Nanobody design against a Glycomyces heavy-metal-associated domain

The target is a heavy-metal-associated domain-containing protein from Glycomyces, possibly a single domain of it.

Target sequence: MIVVDYSLVAFRLTALDAGTCAHCVARLRERLLGVVGVMNVDVTPARGQVHVLVDALHVAESVADELWEAGWERTPECSGPPAMAG

Starting nanobody, numbered sequentially along the chain: QVQLQESGGGLVQAGGSLRLSCAASGSTSLIDIMGWYRQAPGKEREFVAAIRKNGSTKYADSVKGRFTISRDNAKNTVYLQMNSLKPEDTAVYYCAVWEFLDFSPRYWGQGTQVTVSS

Backbone model:
């Protein structure tokens, strides 16, 4: 039997706070779950934290790359001005 | 501990150019992202540009095409080349660095004033 040694990796994101909407949190979670080697994601917006359970420590670099691509410095999808019909 | 030393600010006419530098010293082995924020009087601090150790860059929409960020990893120094400057670029520019796995700015510089006269 091969033993899989999972690692829990913590990220702090400036874009997360207690005001981050639930849809943005869910979208971030689903995006990170799509990274190969990510087993679970726990987002704690009030602390600006994301905990990621990975099946190999090098997966943390792939998660960091994904966060960089997602716009780690802000979460603009939930904070944009409302689009009004015509 | 990381210490940041900014330089290159000043007064310039609209349409002119400036180059900012920020050198990091101390315990620099974990630094991944270096970047710049700015704060105009009476406004909140806003993101300008950032660069990763691997060379990837991001820019605020307001500066794309006019500003270029670069870094020298051997010197732990980040540069911001600011071209086609506008009066609205007037602000105190702050250097910031982030360590690997920490996407909140961990260290800030003291800031350097950039003033663009019309």
């Amino acid at each position: 039997m091969i033993v899989v040694d999972y690692s829990l990796v913590a990220f702090r994101l400036t874009a997360l706070d207690a005001g981050t909407c639930a849809h943005c949190v869910a979208r971030l979670r689903e995006r990170l779950l799509g990274v190969v080697g990510v087993m679970n994601v726990d987002v704690t917006p009030a602390r600006g934290q994301v905990h990621v359970l990975v099946d190999a420590l090098h997966v943390a670099e792939s998660v960091a790359d994904e966060l960089w691509e997602a716009g780690w410095e802000r979460t603009p999808e939930c904070s944009g001005p409302p689009a009004m019909a015509g | 501990q990381v210490q940041l030393q900014e330089s290159g600010g000043g007064l310039v006419q609209a349409g002119g150019s400036l180059r900012l530098s920020c050198a990091a010293s101390g315990s620099t082995s974990l630094i991944d992202i270096m970047g710049w924020y700015r704060q105009a009087p009476g406004k909140e601090r806003e993101f300008v540009a950032a660069i990763r150790k691997n060379g990837s860059t991001k820019y605020a929409d307001s500066v794309k095409g006019r500003f270029t960020i670069s870094r020298d990893n051997a010197k732990n120094t980040v540069y911001l080349q600011m071209n086609s400057l506008k009066p609205e670029d007037t602000a105190v520019y702050y250097c910031a660095v982030w360590e690997f796995l920490d996407f909140s700015p961990r260290y800030w510089g003291q800031g350097t004033q950039v003033t663009v006269s019309s």

All structures, and all verdicts on whether binding rises, falls or holds, come from computation rather than measurement.

Round 1. N54Y may render the binder more potent, by prediction, than the starting design. In CDR2, N54 has no stable contact, while the tyrosine just reaches target E61, and the binder's S56 gains a hydrogen bond to target W68. The benefit may therefore be partly indirect. N54Y enters the baseline, the best design so far.

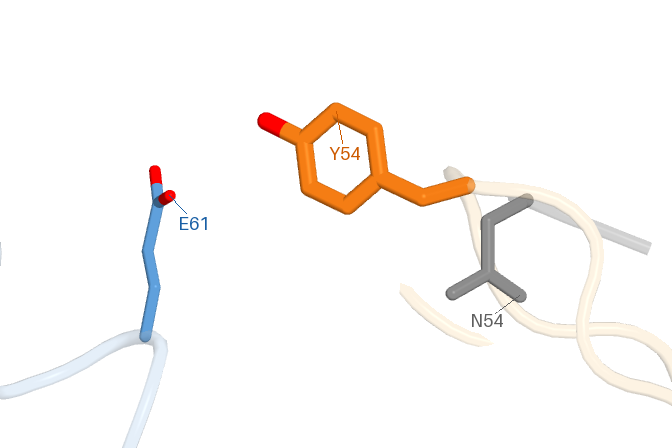
N54Y beside target E61, with the old side chain in gray, the new one in orange and target residues in blue. Throughout, dashed lines are the polar contacts of just the one model drawn; the text follows the consensus of the predictions, so the two can differ.

Round 2. If I51T and F103Y go ahead, the baseline is predicted to be much the better binder. I51 in CDR2 only grazes target W68, but F103 in CDR3 nestles among target F11, L13, A64, L67, W68, W72 and E73, and shares a backbone hydrogen bond with target R12. The variant cannot be placed reliably. A hydroxyl may be costly in this largely nonpolar pocket, though I51T could also be responsible. Both are dropped.

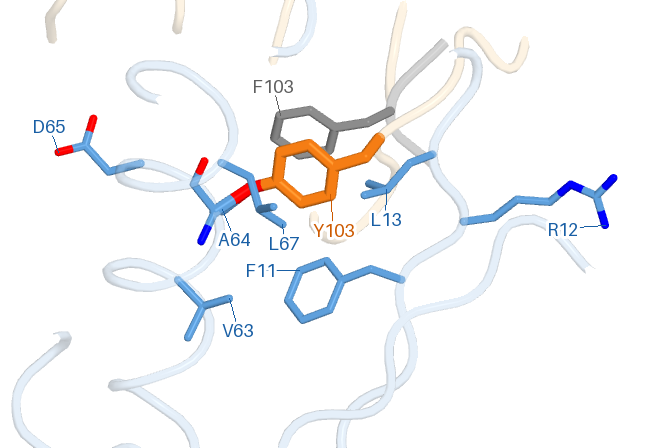
F103Y with target F11, R12, L13, A64 and L67.

Round 3. Predicted binding under F103W is severely impaired. The larger indole replaces the phenyl ring lying between the target's strand and helix, and no dependable pose emerges. It may not fit with the surrounding binder residues as they stand. The baseline is unchanged.

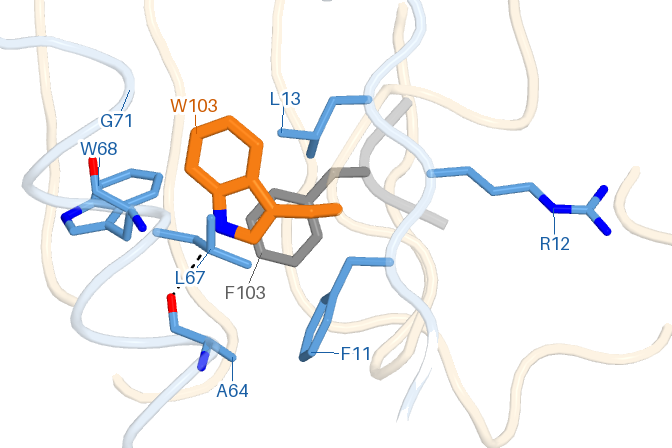
F103W with target F11, L13, A64, L67 and W68.

Round 4. S56V, F100Y and S104L may together render the binder far less potent in the model. In the baseline, S56 hydrogen-bonds to target W68, F100 rests against target A60, E61 and A64, and S104 hydrogen-bonds to target T14. The substitutions remove both serine hydroxyls and make the ring more polar. With no trustworthy pose, their effects cannot be separated, and none is kept.

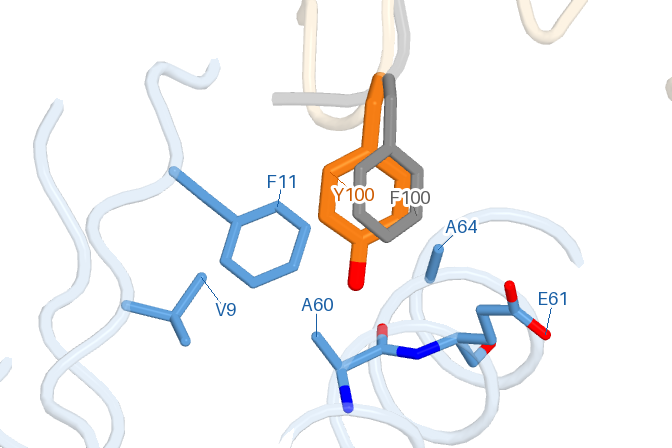
F100Y near target A60, E61 and A64, with the variant laid onto the earlier pose.

Round 5. If S56R, F100Y and S104T go ahead, the baseline is expected to remain the better binder. T104 preserves the hydrogen bond to target T14, but R56 only brushes target W68 and E69, and Y100 only skims target A60 and E61. Looser contact at these two positions plausibly explains the decline. All three are dropped.

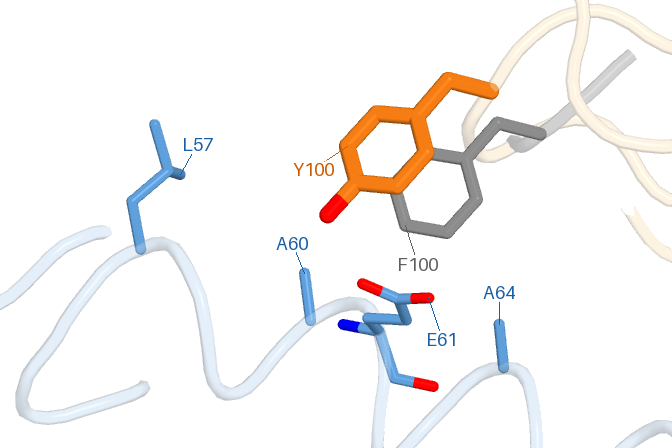
F100Y with target A60, E61 and A64.

Round 6. Computed binding under S56P, W98N and S104G is roughly preserved. P56 still lies against target W68, without the hydrogen bond. N98 gives up the tryptophan's packing and hydrogen bond with target E73, and G104 retains only faint contacts. Meanwhile, the binder's R52 gains contact with target A64, and F103 gains a backbone hydrogen bond to target T14, perhaps offsetting the losses. The baseline stays.

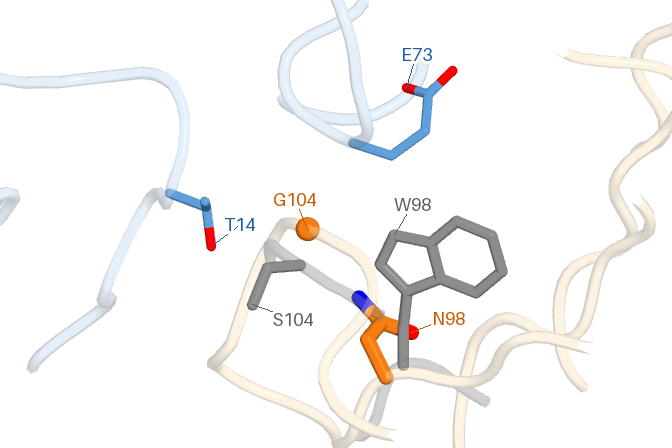
S104G and W98N with target T14 and E73.

Round 7. D32P may render the binder far less potent, as modelled. D32 in CDR1 has no lasting contact with the target, yet the variant finds no convincing pose. Contacts do not explain this; proline may distort the loop by restricting its backbone. It is not kept.

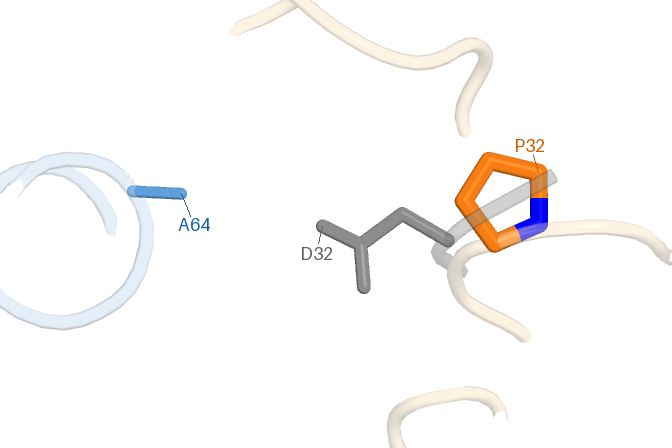
D32P with target A64.

Round 8. If F100M and S104D go ahead, the baseline is predicted to be the stronger binder by a wide margin. M100 keeps contact with target E61 but loses A60 and A64. D104 trades the hydrogen bond to target T14 for a salt bridge with target R12, and the binder's K58 comes close to the similarly charged target R74. The salt bridge apparently cannot repay the lost contacts and possible repulsion. Both are dropped.

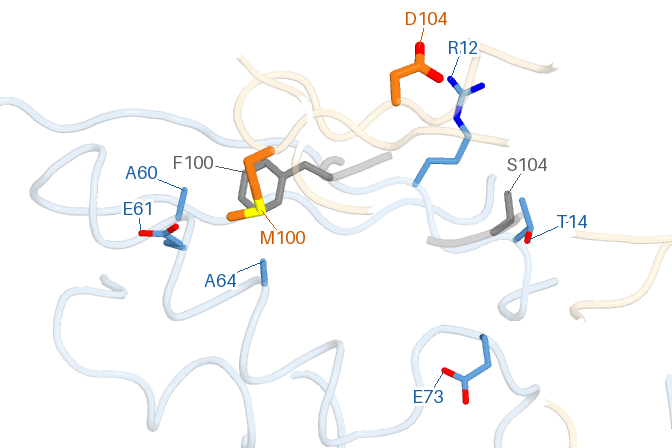
F100M and S104D with target R12, T14, A60, E61 and A64.

Round 9. Predicted binding under W98E, L101M and F103W is improved. E98 only grazes target E73, which W98 held closely. M101 loses target V9 but keeps F11 and the backbone hydrogen bond to target R12. W103 occupies the pocket, no longer touching target F11, and adds backbone hydrogen bonding to target T14, while the binder's S104 loses its packing there. Since F103W alone fares badly, a smaller residue at 98 or a more flexible one at 101 may let the indole settle. All three join the baseline.

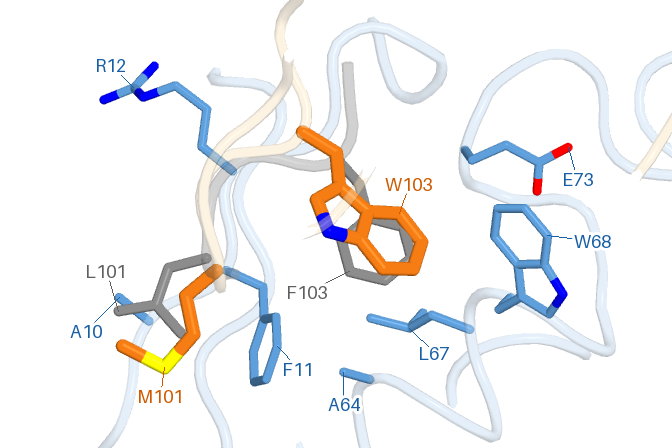
F103W and L101M with target F11, R12, A64, L67, W68 and E73.

Round 10. A50Y may render the binder far less potent, according to the prediction. A50 in CDR2 sits at the edge of target W68, and the variant has no reliable placement. A tyrosine probably crowds the space that the target's tryptophan needs. A50 stays.

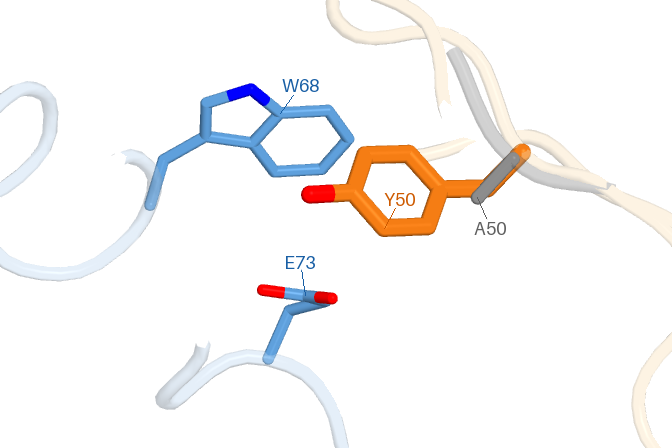
A50Y near target W68 and E73, with the variant laid onto the earlier pose.

Round 11. If Y54K and P105R go ahead, the baseline is predicted to be outperformed. Where Y54 only brushes target E61, K54 lies against target D65 and forms a salt bridge with it. R105 loses the proline's faint contact with target T14. The binder's S104 gains packing and a backbone hydrogen bond with target R12, I33 reaches target E73, and R106 no longer sits near the like charge of target R12. Hydrogen bonds from S56 to target W68 and from W103 to target T14 are lost. Lysine suits the acidic helix, but the CDR3 adjustment may matter as much. Both substitutions are carried forward.

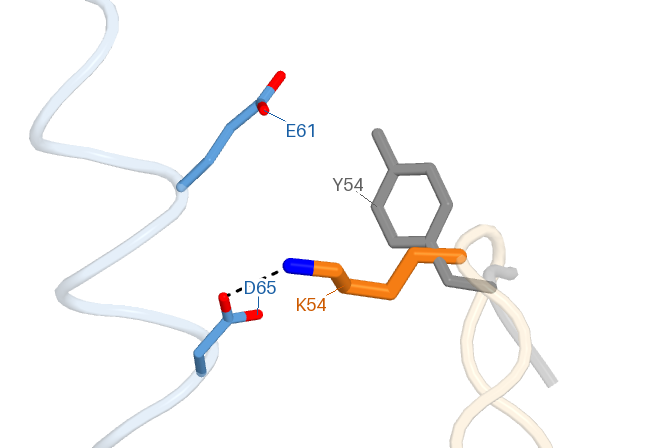
Y54K with target E61 and D65.

Round 12. Modelled binding under A50N, R52N and S104D is severely impaired. The baseline's R52 forms a salt bridge with target D65 and lies against target A64 and W68, a role asparagine lacks the length and charge to fill. A50N adds bulk beside target W68, and S104D adds charge beside target R12 and T14. No credible pose remains to show which matters most, and none is kept.

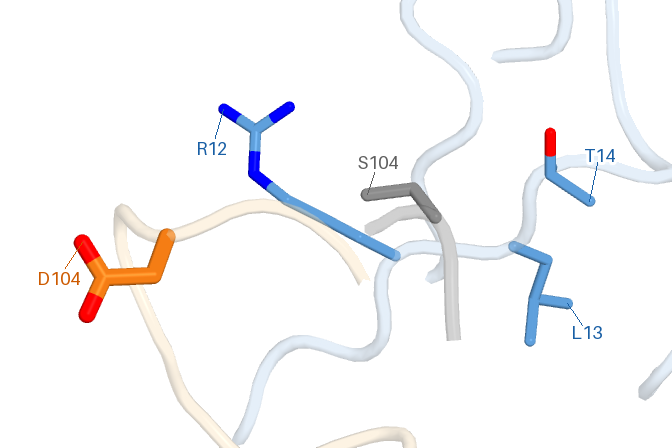
S104D near target R12, L13 and T14, with the variant laid onto the earlier pose.

Round 13. S56L and E98L may leave the binder about equally potent in the model. L56 rests on target W68 as serine does, and L98, like glutamate, hardly reaches target E73. Elsewhere, the binder's Y37 meets target R74, K54 forms a salt bridge with target E61, and R106 hydrogen-bonds to the backbone of target E73, while S104 loses packing on target T14. These shifts bring no net gain, so the baseline stays.

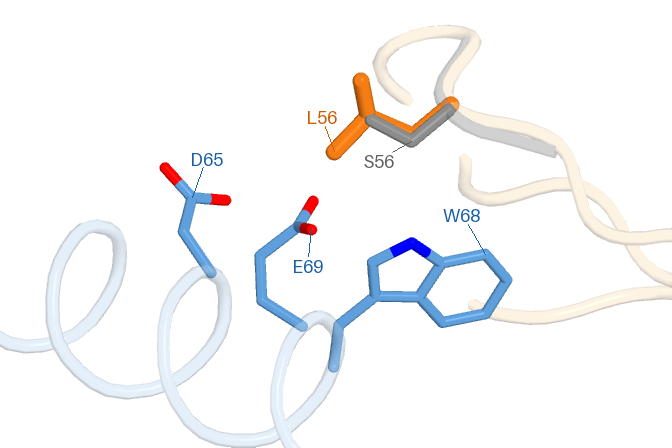
S56L with target D65, W68 and E69.

Round 14. If T57I goes ahead, the baseline is expected to be roughly matched. Either side chain at this CDR2 position only skims target W68, which suggests a peripheral site. A new contact between the binder's Y37 and target R74 makes no evident difference. T57 stays.

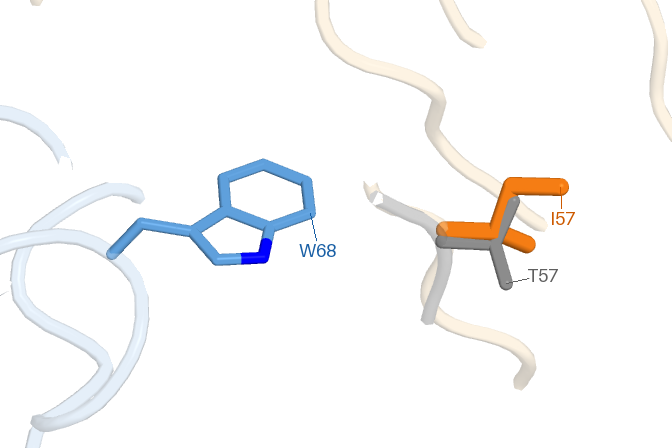
T57I with target W68.

Round 15. Predicted binding under S56D and R106L is severely impaired. D56 still touches target W68 but brings a negative charge close to target E69. L106 loses the arginine's light contact with target E73, and the binder's K54 and K58 lose packing on target D65 and E73, respectively. Both substitutions make the binder more negative, which probably suits this acidic surface poorly. Neither is kept.

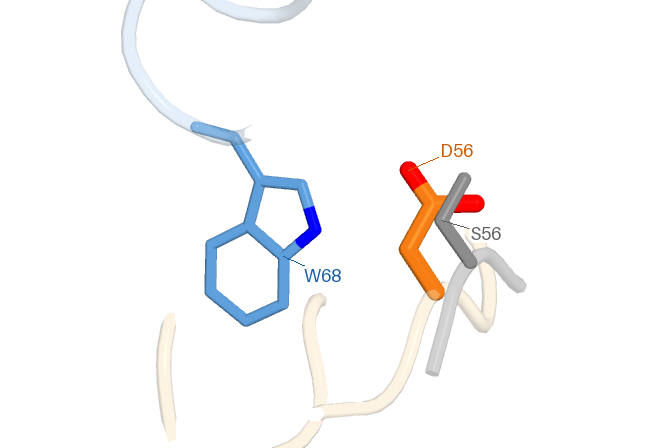
S56D with target W68.

Round 16. D102Y, W103F and S104D may render the binder far less potent, as computed. The pose shifts: Y102 leaves target R12, F103 leaves the pocket, and both merely graze target A10. D104 still touches target R12, but the backbone hydrogen bonds to it from binder positions 101, 103 and 104 are gone. New contacts with target A60 and E61 apparently do not compensate. Phenylalanine fills the pocket in earlier designs, so the combination is the likelier cause. All three are dropped.

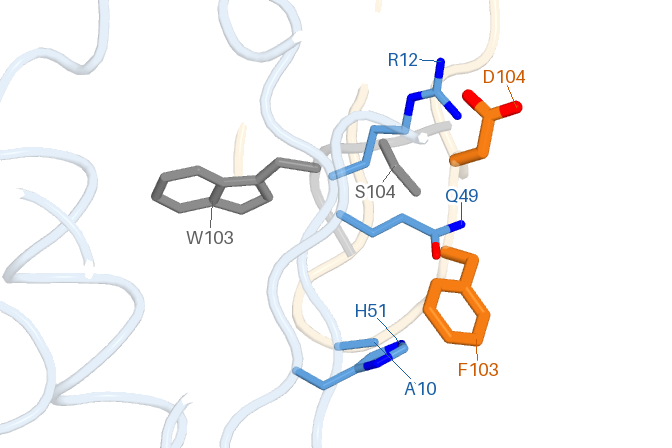
W103F and S104D with target A10, R12, Q49 and H51, with the old binder laid onto the new pose.

The best design overall comes from round 11 and differs from the start by N54K, W98E, L101M, F103W and P105R. It is predicted to bind far better than the starting nanobody, with moderate confidence in the modelled interface.

Final sequence: QVQLQESGGGLVQAGGSLRLSCAASGSTSLIDIMGWYRQAPGKEREFVAAIRKKGSTKYADSVKGRFTISRDNAKNTVYLQMNSLKPEDTAVYYCAVEEFMDWSRRYWGQGTQVTVSS

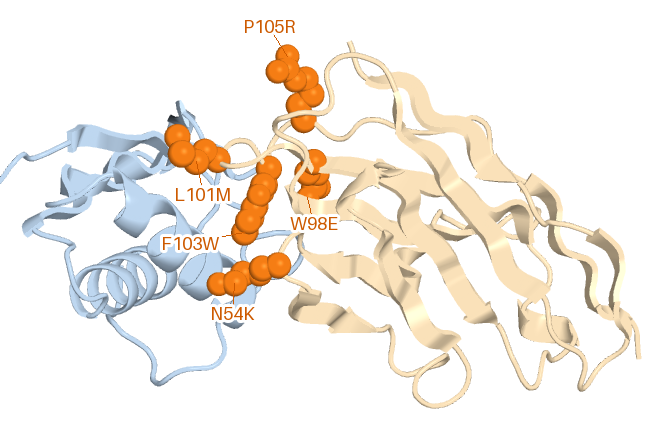
The final complex, with the target in pale blue, the binder in pale orange and side chains that differ from the start as orange spheres.

The predictions favor a binder whose CDR3 pairs with the backbone of target R12 and places an aromatic residue at 103 among target L13, A64, L67, W68 and W72. Tryptophan is favored there only in the company of W98E and L101M. They also favor phenylalanine at binder position 100 against target A60, E61 and A64, a nonpolar side chain at 101 against target F11, and a small neutral one at 104.

In CDR2, the predictions favor positive charge, with R52 and K54 facing target D65 and K58 facing target E73. Target W68 is enclosed by the binder's I33, R52, S56 and K58, and position 50 beside it is best left small. Positions 56, 57 and 98 tolerate some variety. The predictions argue against proline at 32, tyrosine at 50 and an isolated change to tryptophan at 103. Aspartate at 56 or 104, tyrosine or methionine at 100, and loss of R52 also look unfavorable, though each appears only alongside other substitutions.